Designing a minibinder against a Methanoregula protein adenylyltransferase

The target is a protein adenylyltransferase, or possibly one domain of it, from an unclassified Methanoregula.

Target sequence: MNNQPHDLPALFRTPERVTLLSIALTRHACTVQQVAGKTGISKGLASQYLALLEREGLLARRDDRTYRVIPSARTAAIKRILNIDRVMAFFKKPAWALGIGMYGSWAEGTNTEESDLDLWVFVQEPPAGTAVAETERTVSRALSVEVHLLVITREKIDGMKKNDEPFYRLFSRQSITLDGESPEAA

Starting binder, 92 residues: RIDLPAALAAVLEAIEAGEIDGDEGQEIIRQLFRQPGRPRVYQPRFRRRERDGRPVIRAKALAFRGDDATELRYEFDAAQRLLSERALPVSR

The two are predicted to dock like this:
């Protein structure tokens, strides 16, 4: 029998596992009781799932019975998939926007429970009134996280390239387009 | 010579007083920190929060020395006094 190093389908097999996975990988530490309480699943099932995550190399169990996230390329990639899916469920491209996306720690899969969610909206011109603030609040409430919505016009992106080059390089490296046009398209 | 948390506190006070808006405050910070020998500061943002039932204002900004980015976090009370500061390296 071969050595079975990773079982990716097992991580995502059920909606309950996906929910647990999202919680466990975002908190810097968790326990069976906290996860069971947060998800509403039994402690036995929560224990089995956290043990699976430990066997998969995503969590490390500590002496105090906590599980802590193991930083790795695999952990970051799994978190990026979960983050994109969660954000796309609640962040829809408004009619006044050319495109929407994500950057920062959620886009890189390095986010924690303390991280803000960095989103962007690409627009031909800034929308009237309170539309940006309303979008921020709607997404923030749906995801229970602080949202920062960066409004990007063509002038803004060109100005970043010219005058704010280190920030532009960081933004360009991190950015994921979720829907519509990217501000970096030619 | 004003440091970043003092500049943020002054800008926050001016915003709270209605003397400038948030975009004007960002530009003031960007200009103050474009001088040689200072790290460049981008996207200062303020958010109202609550800590132990009391209002606080969190300020976040990115500071660059070359391509090395640091996320700076400050908290201020309602009188714009500094309560805490943290510096977090940006992951590469």
């Amino acid at each position: 029998m071969n050595n079975q190093p990773h079982d990716l389908p097992a991580l995502f097999r059920t909606p309950e596992r996906v929910t647990l996975l999202s919680i466990a990988l975002t908190r810097h530490a968790c326990t069976v009781q906290q996860v069971a309480g947060k998800t509403g699943i039994s402690k036995g099932l929560a224990s089995q799932y956290l043990a699976l995550l430990e066997r998969e190399g995503l969590l490390a169990r500590r002496d105090d019975r906590t599980y802590r996230v193991i930083p790795s390329a695999r952990t970051a990639a799994i978190k990026r998939i979960l983050n994109i899916d969660r954000v796309m469920a609640f962040f829809k491209k408004p009619a006044w926007a050319l495109g929407i996306g994500m950057y920062g720690s959620w886009a890189e899969g390095t986010n924690t429970e303390e991280s803000d969610l960095d989103l962007w909206v690409f627009v031909q011109e800034p929308p009237a009134g309170t539309a940006v603030a309303e979008t921020e609040r709607t997404v923030s409430r749906a995801l229970s996280v602080e949202v920062h919505l960066l409004v990007i016009t063509r002038e803004k992106i060109d100005g970043m390239k010219k005058n704010d080059e280190p920030f532009y390089r960081l933004f360009s490296r991190q950015s994921i387009t979720l829907d519509g046009e990217s501000p970096e398209a030619a | 010579r004003i440091d970043l948390p003092a500049a943020l506190a002054a800008v926050l006070e001016a915003i709270e007083a209605g003397e400038i808006d948030g975009d004007e405050g960002q530009e003031i910070i960007r200009q103050l920190f474009r001088q040689p020998g200072r790290p460049r500061v981008y996207q200062p943002r303020f958010r109202r929060r609550e800590r132990d039932g009391r209002p606080v204002i969190r300020a976040k900004a990115l500071a660059f020395r070359g391509d090395d980015a640091t996320e700076l976090r400050y908290e201020f009370d309602a009188a714009q006094r500094l309560l805490s500061e943290r510096a977090l390296p940006v992951s590469r």

The target's site combines acidic residues, including Glu114, Asp116 and Asp164, with a hydrophobic helical patch of Pro166, Phe167 and Leu170. All structures and binding effects here come from computation, not measurement. Each round mutates the binder and is compared with the template, the best design so far.

1. What does Tyr42Phe + Val90Ile do? Strand residue Tyr42 packs against target Asp164 and Phe167, and loop residue Val90 against target Leu170. Result: Predicted binding is stronger, and this becomes the template. Phe42 adds target Pro166 to its contacts, Ile90 stays on Leu170, and polar contacts form elsewhere. Both changes may suit the hydrophobic patch.

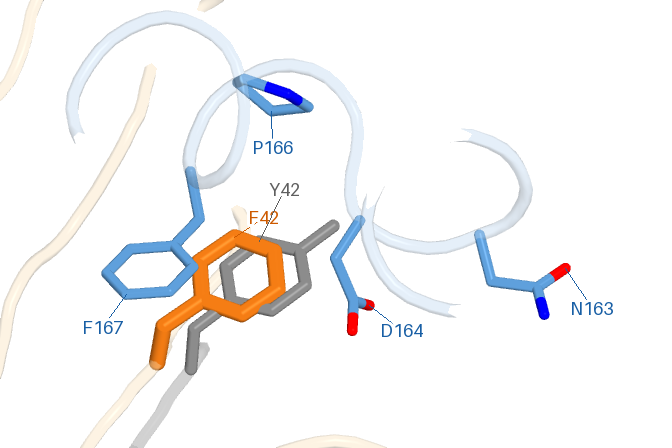
Tyr42Phe near target Asp164, Pro166 and Phe167, with the old side chain gray, the new one orange and target residues blue. Here and below, any dashes link polar atoms that lie close in one sampled model; some don't hold up in repeat predictions, and the text doesn't count them.

2. How does Arg34Leu + Ala69Leu fare? Helical Arg34 hydrogen-bonds to the backbone of target Asn163 and pairs with Asp164; strand residue Ala69 grazes target Leu170. Result: The design ranks far lower, with no reliable placement on the target. Leucine cannot make arginine's polar bonds, and added bulk at 69 may also interfere.

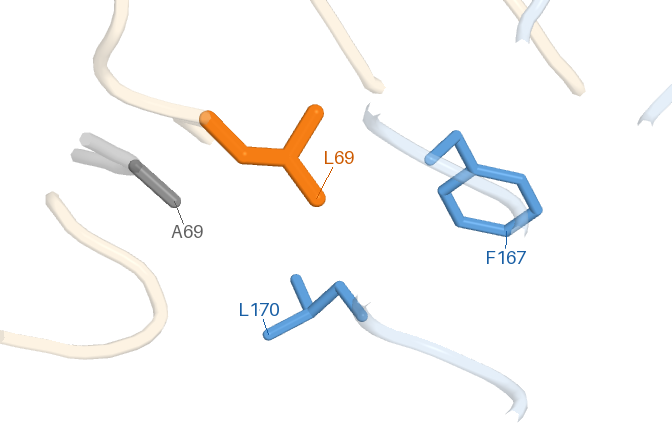
Ala69Leu near target Phe167 and Leu170.

3. What follows from Arg34Gln + Lys60Glu? Arg34 holds target Asn163 and Asp164, while strand residue Lys60 bonds to the backbone of target Glu114 and pairs with Asp116. Result: Predicted affinity falls sharply, and the binding geometry is uncertain. Two positive charges vanish, and Glu60 would probably repel its acidic neighbours.

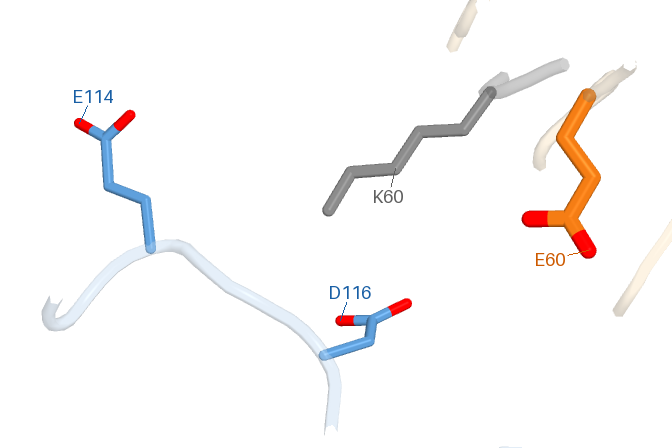
Lys60Glu near target Glu114 and Asp116.

4. What about Gln43Asn + Asp67Ala? In the binder's loops, Gln43 hydrogen-bonds to target Tyr103 and rests on Phe167, and Asp67 pairs with target Arg169. Result: Predicted binding is much weaker. Asn43 only brushes its partners, probably because it is shorter, and Ala67 gives up the salt bridge.

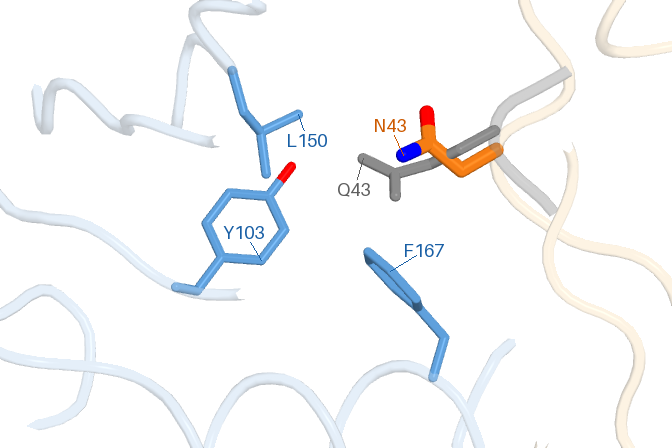
Gln43Asn near target Tyr103, Leu150 and Phe167.

5. Where does Arg30Tyr + Leu32Ala + Thr70Ser lead? Helical Arg30 forms a salt bridge with target Asp164; helical Leu32 and strand residue Thr70 make no lasting target contact. Result: Predicted affinity decreases greatly. Tyr30 scarcely reaches Asp164, and binder Arg58 loses target Asp116. The missing charge pairs are a plausible cause.

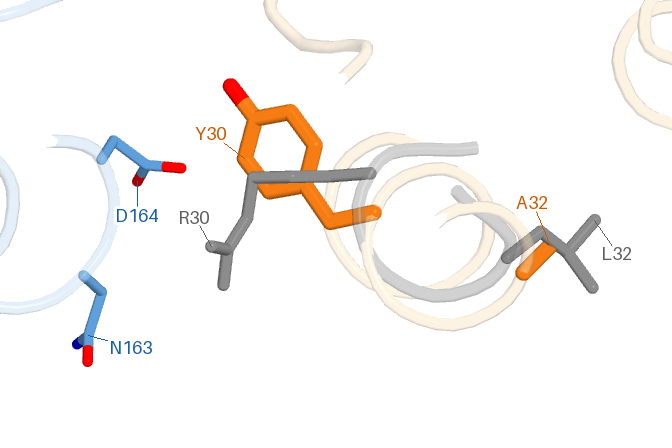
Arg30Tyr and Leu32Ala, with target Asn163 and Asp164.

6. What does Leu32Glu + Leu72Gln change? Neither leucine, one helical and one in a strand, steadily touches the target. Result: Predicted affinity rises, and both mutations enter the template. The new residues also stay off the interface, while binder Arg92 nears the like-charged target Arg173. These contacts do not explain the gain.

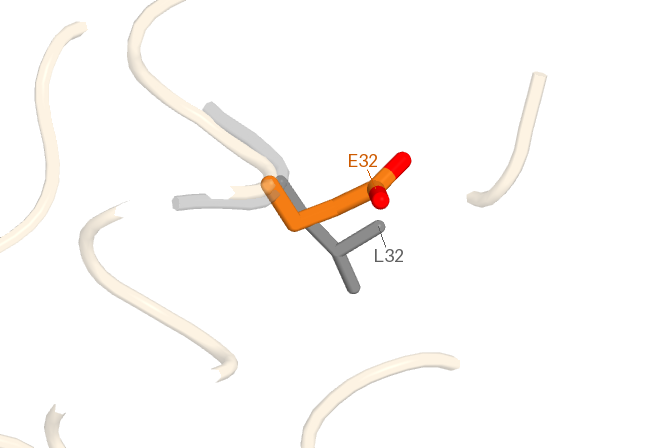
Leu32Glu, with no target residue close enough to draw.

7. How does Arg30Thr + Arg34Glu + Gln43Lys compare? Arg30 pairs with target Asp164, Arg34 bonds to the Asn163 backbone, and Gln43 meets Tyr103 and Phe167. Result: The trio is predicted to destabilize the complex severely. Lys43 keeps its partners and adds a salt bridge to target Asp118, but Thr30 and Glu34 disengage. Losing both arginines likely outweighs the new bridge.

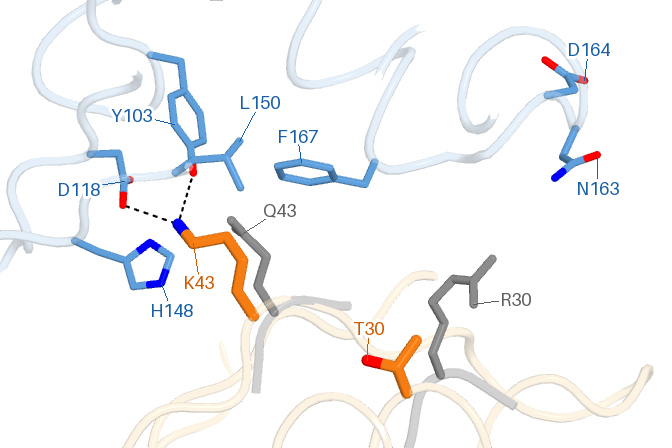
Gln43Lys and Arg30Thr, with target Tyr103, Asp118, Asp164 and Phe167.

8. What comes of Asp23Glu + Phe42Tyr + Thr70Ser? Phe42 lies against target Asp164, Pro166 and Phe167; helical Asp23 and Thr70 lack stable target contacts. Result: The design ranks higher and is the new template. The restored Tyr42 hydrogen-bonds to Asp164 and still packs on Phe167, while Glu23 and Ser70 remain off the interface. That bond may help, although round 1 improved with the opposite swap, so neither ring is clearly superior.

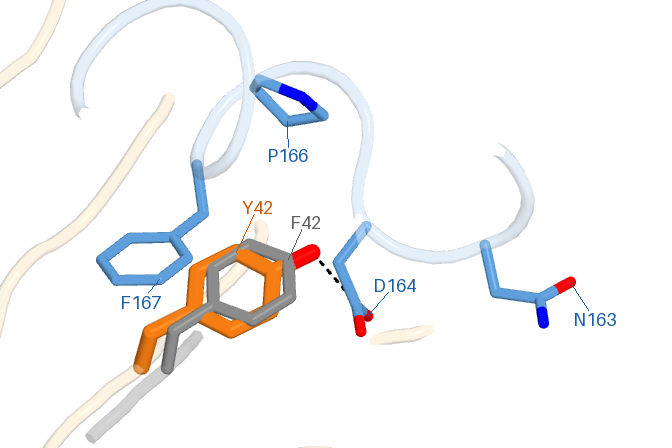
Phe42Tyr near target Asp164, Pro166 and Phe167.

9. What does Phe46Leu + Arg58Lys + Phe64Leu do? Among these strand residues, Phe46 grazes target Glu146, Arg58 grazes Glu114, and Phe64 covers Pro166, Phe167 and Leu170. Result: Predicted affinity decreases. The binder shifts, Leu46 loses contact, Lys58 pairs with Glu146, and Leu64 retains only Pro166. Leucine may be too small to span the patch.

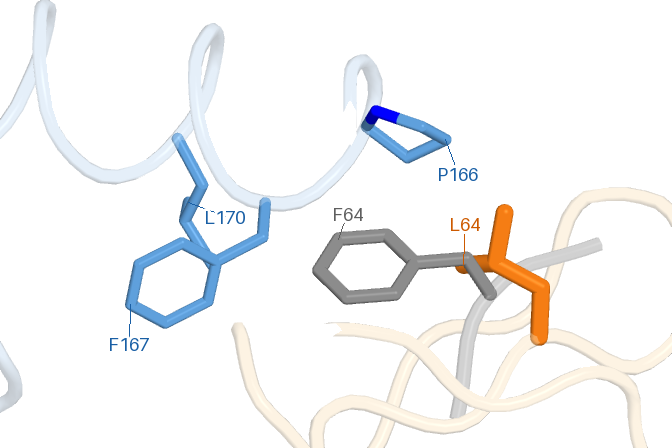
Phe64Leu near target Pro166, Phe167 and Leu170.

10. What happens with Arg30Leu + Arg92Phe? Arg30 pairs with target Asp164, and terminal Arg92 lightly touches target Arg173. Result: Predicted binding is far weaker. Phe92 packs against target Leu170 and Arg173, but the binder moves, and positions 30, 34 and 42 all lose polar bonds to Asp164. The new packing apparently cannot compensate.

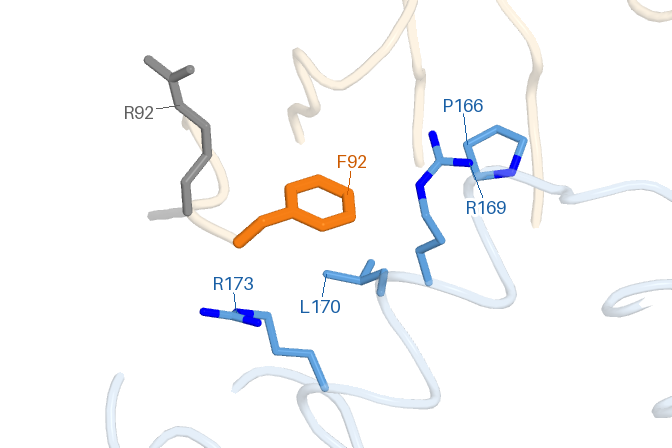
Arg92Phe near target Leu170 and Arg173.

11. How does Lys60Gln + Phe64Ser + Ile90Leu fare? Lys60 binds target Glu114 and Asp116, Phe64 covers the hydrophobic patch, and Ile90 skims target Leu170 and nearby residues. Result: This variant ranks much lower, and its position on the target is unresolved. Removing a charge and a large ring together probably weakens two anchors.

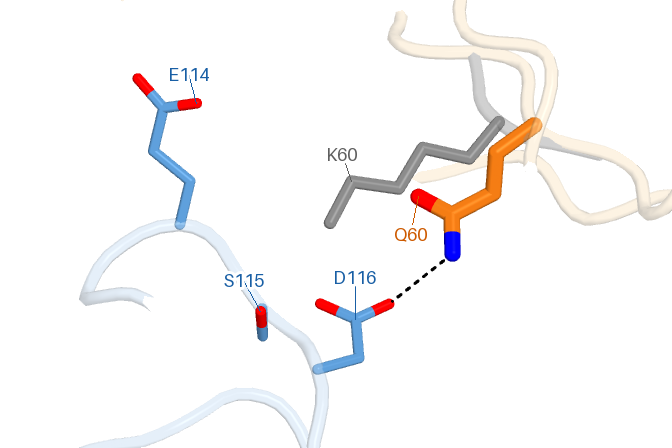
Lys60Gln near target Glu114, Ser115 and Asp116.

12. What about Arg40Trp + Lys60Tyr? Strand residue Arg40 pairs with target Glu165 and rests on Pro166; Lys60 holds target Glu114 and Asp116. Result: Predicted affinity falls. In a shifted arrangement, Trp40 lies on target Asp164, Pro166 and Phe167, and Tyr60 meets target Glu146 and His148. The rings find partners, but perhaps at the cost of the original salt bridges and several hydrogen bonds.

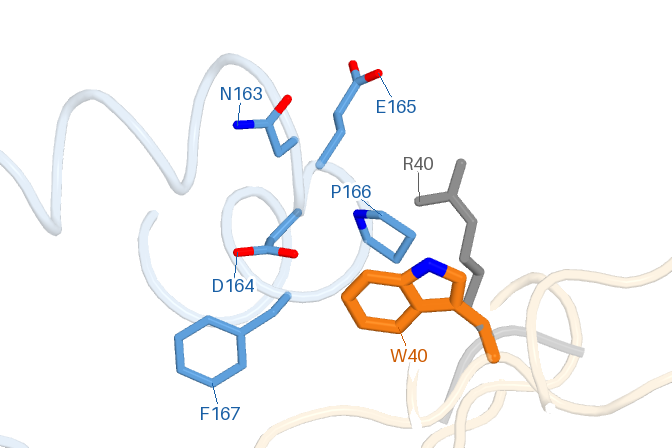
Arg40Trp near target Asp164, Glu165, Pro166 and Phe167.

13. Where does Arg40Lys + Tyr42Ala + Arg73Gln lead? Arg40 contacts target Glu165 and Pro166, Tyr42 contacts Asp164 and Phe167, and strand residue Arg73 pairs with target Glu114. Result: A steep drop in predicted affinity follows. Lys40 keeps only Pro166, Ala42 only Phe167, and Gln73 nothing. Each loses an acidic partner, so the cost may be shared.

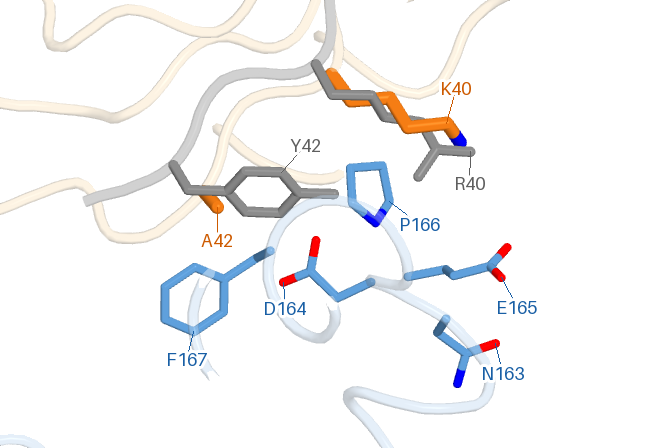
Tyr42Ala and Arg40Lys near target Asp164, Glu165, Pro166 and Phe167.

14. What does Gln43Leu + Phe64Tyr change? Gln43 bonds to target Tyr103 and touches Phe167; Phe64 sits on the hydrophobic patch. Result: The pair is predicted to destabilize the complex strongly. Leu43 keeps Phe167 but cannot hydrogen-bond to Tyr103, and Tyr64 keeps the same partners. The lost bond, or a hydroxyl in nonpolar surroundings, could be responsible.

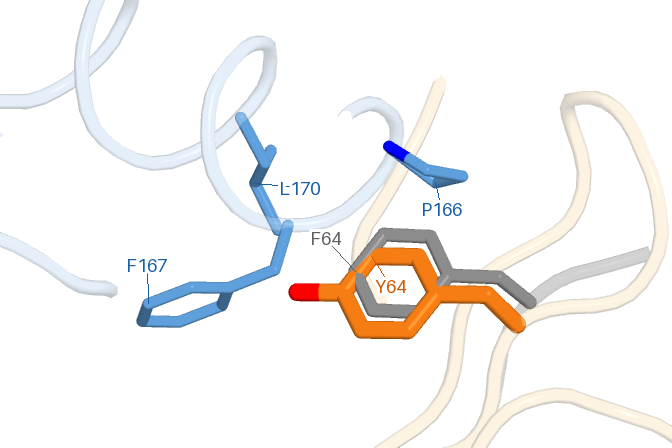
Phe64Tyr near target Pro166, Phe167 and Leu170.

15. How does Arg34Glu + Arg58Gln compare? Arg34 engages target Asn163 and Asp164, while Arg58 only brushes target Glu114. Result: Predicted binding is much weaker. Glu34 barely reaches Asn163, Gln58 makes no lasting contact, and binder Arg40 switches from target Glu165 to Asp164. Charge reversal beside Asp164 is the likelier cause.

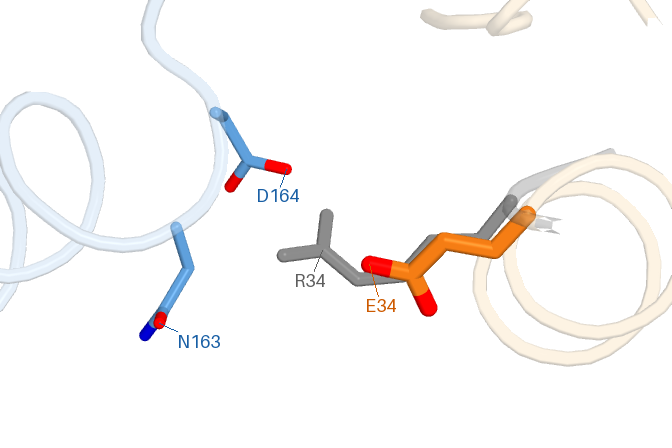
Arg34Glu near target Asn163 and Asp164.

16. What comes of Glu16Pro + Glu23Ala? Neither glutamate, in the binder's first and second helices, steadily contacts the target. Result: The design ranks far lower, without a dependable binding geometry. Interface contacts offer no explanation, but proline may disrupt the first helix.

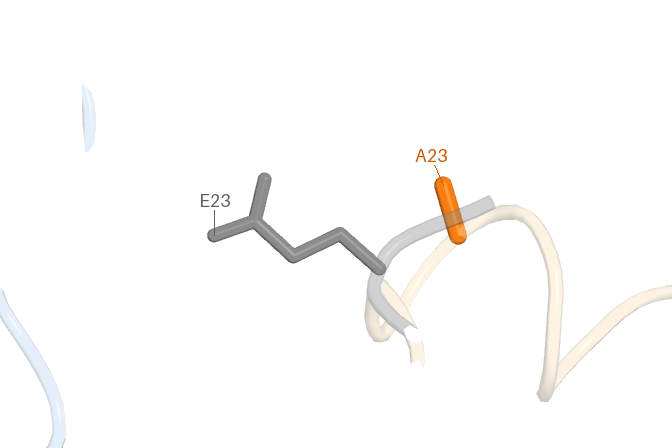
Glu23Ala overlaid on the earlier design's pose, with no target residue close enough to draw.

The best design is the round 8 template, which carries Asp23Glu + Leu32Glu + Thr70Ser + Leu72Gln + Val90Ile. It ranks far higher than the start, and its interface is predicted with confidence.

Final sequence: RIDLPAALAAVLEAIEAGEIDGEEGQEIIRQEFRQPGRPRVYQPRFRRRERDGRPVIRAKALAFRGDDASEQRYEFDAAQRLLSERALPISR

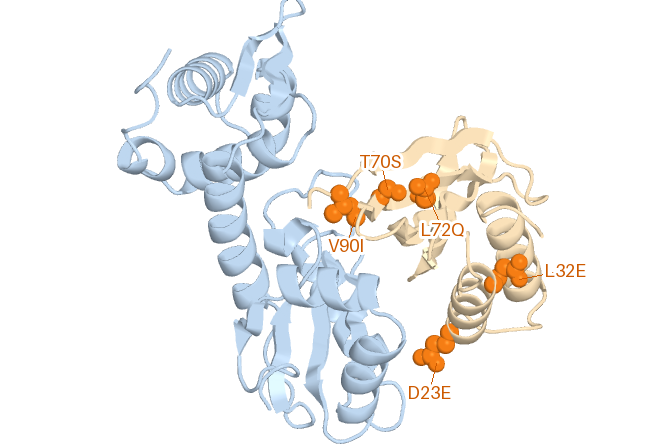
The final complex, with the target pale blue, the binder pale orange and side chains that differ from the start as orange spheres.

What does this target want? The predictions favor positive charges facing its acidic residues: binder Arg30 and Arg34 at target Asp164, Arg40 at Glu165, Arg45 at Asp116 and Asp118, Arg47 at Glu146, Lys60 at Asp116, and Arg73 at Glu114. On the target's hydrophobic patch they favor an aromatic ring at binder position 42, with Leu62 and Phe64 alongside. Binder Gln43 supplies the reach to hydrogen-bond with target Tyr103, and binder Asp67 complements target Arg169.

The predictions argue against neutralizing or reversing the charges at binder positions 30, 34 and 60, shrinking the rings at 42 and 64, trading salt bridges for bulky aromatics, and placing proline in a helix. Because every round combines mutations, each single-position preference remains an inference.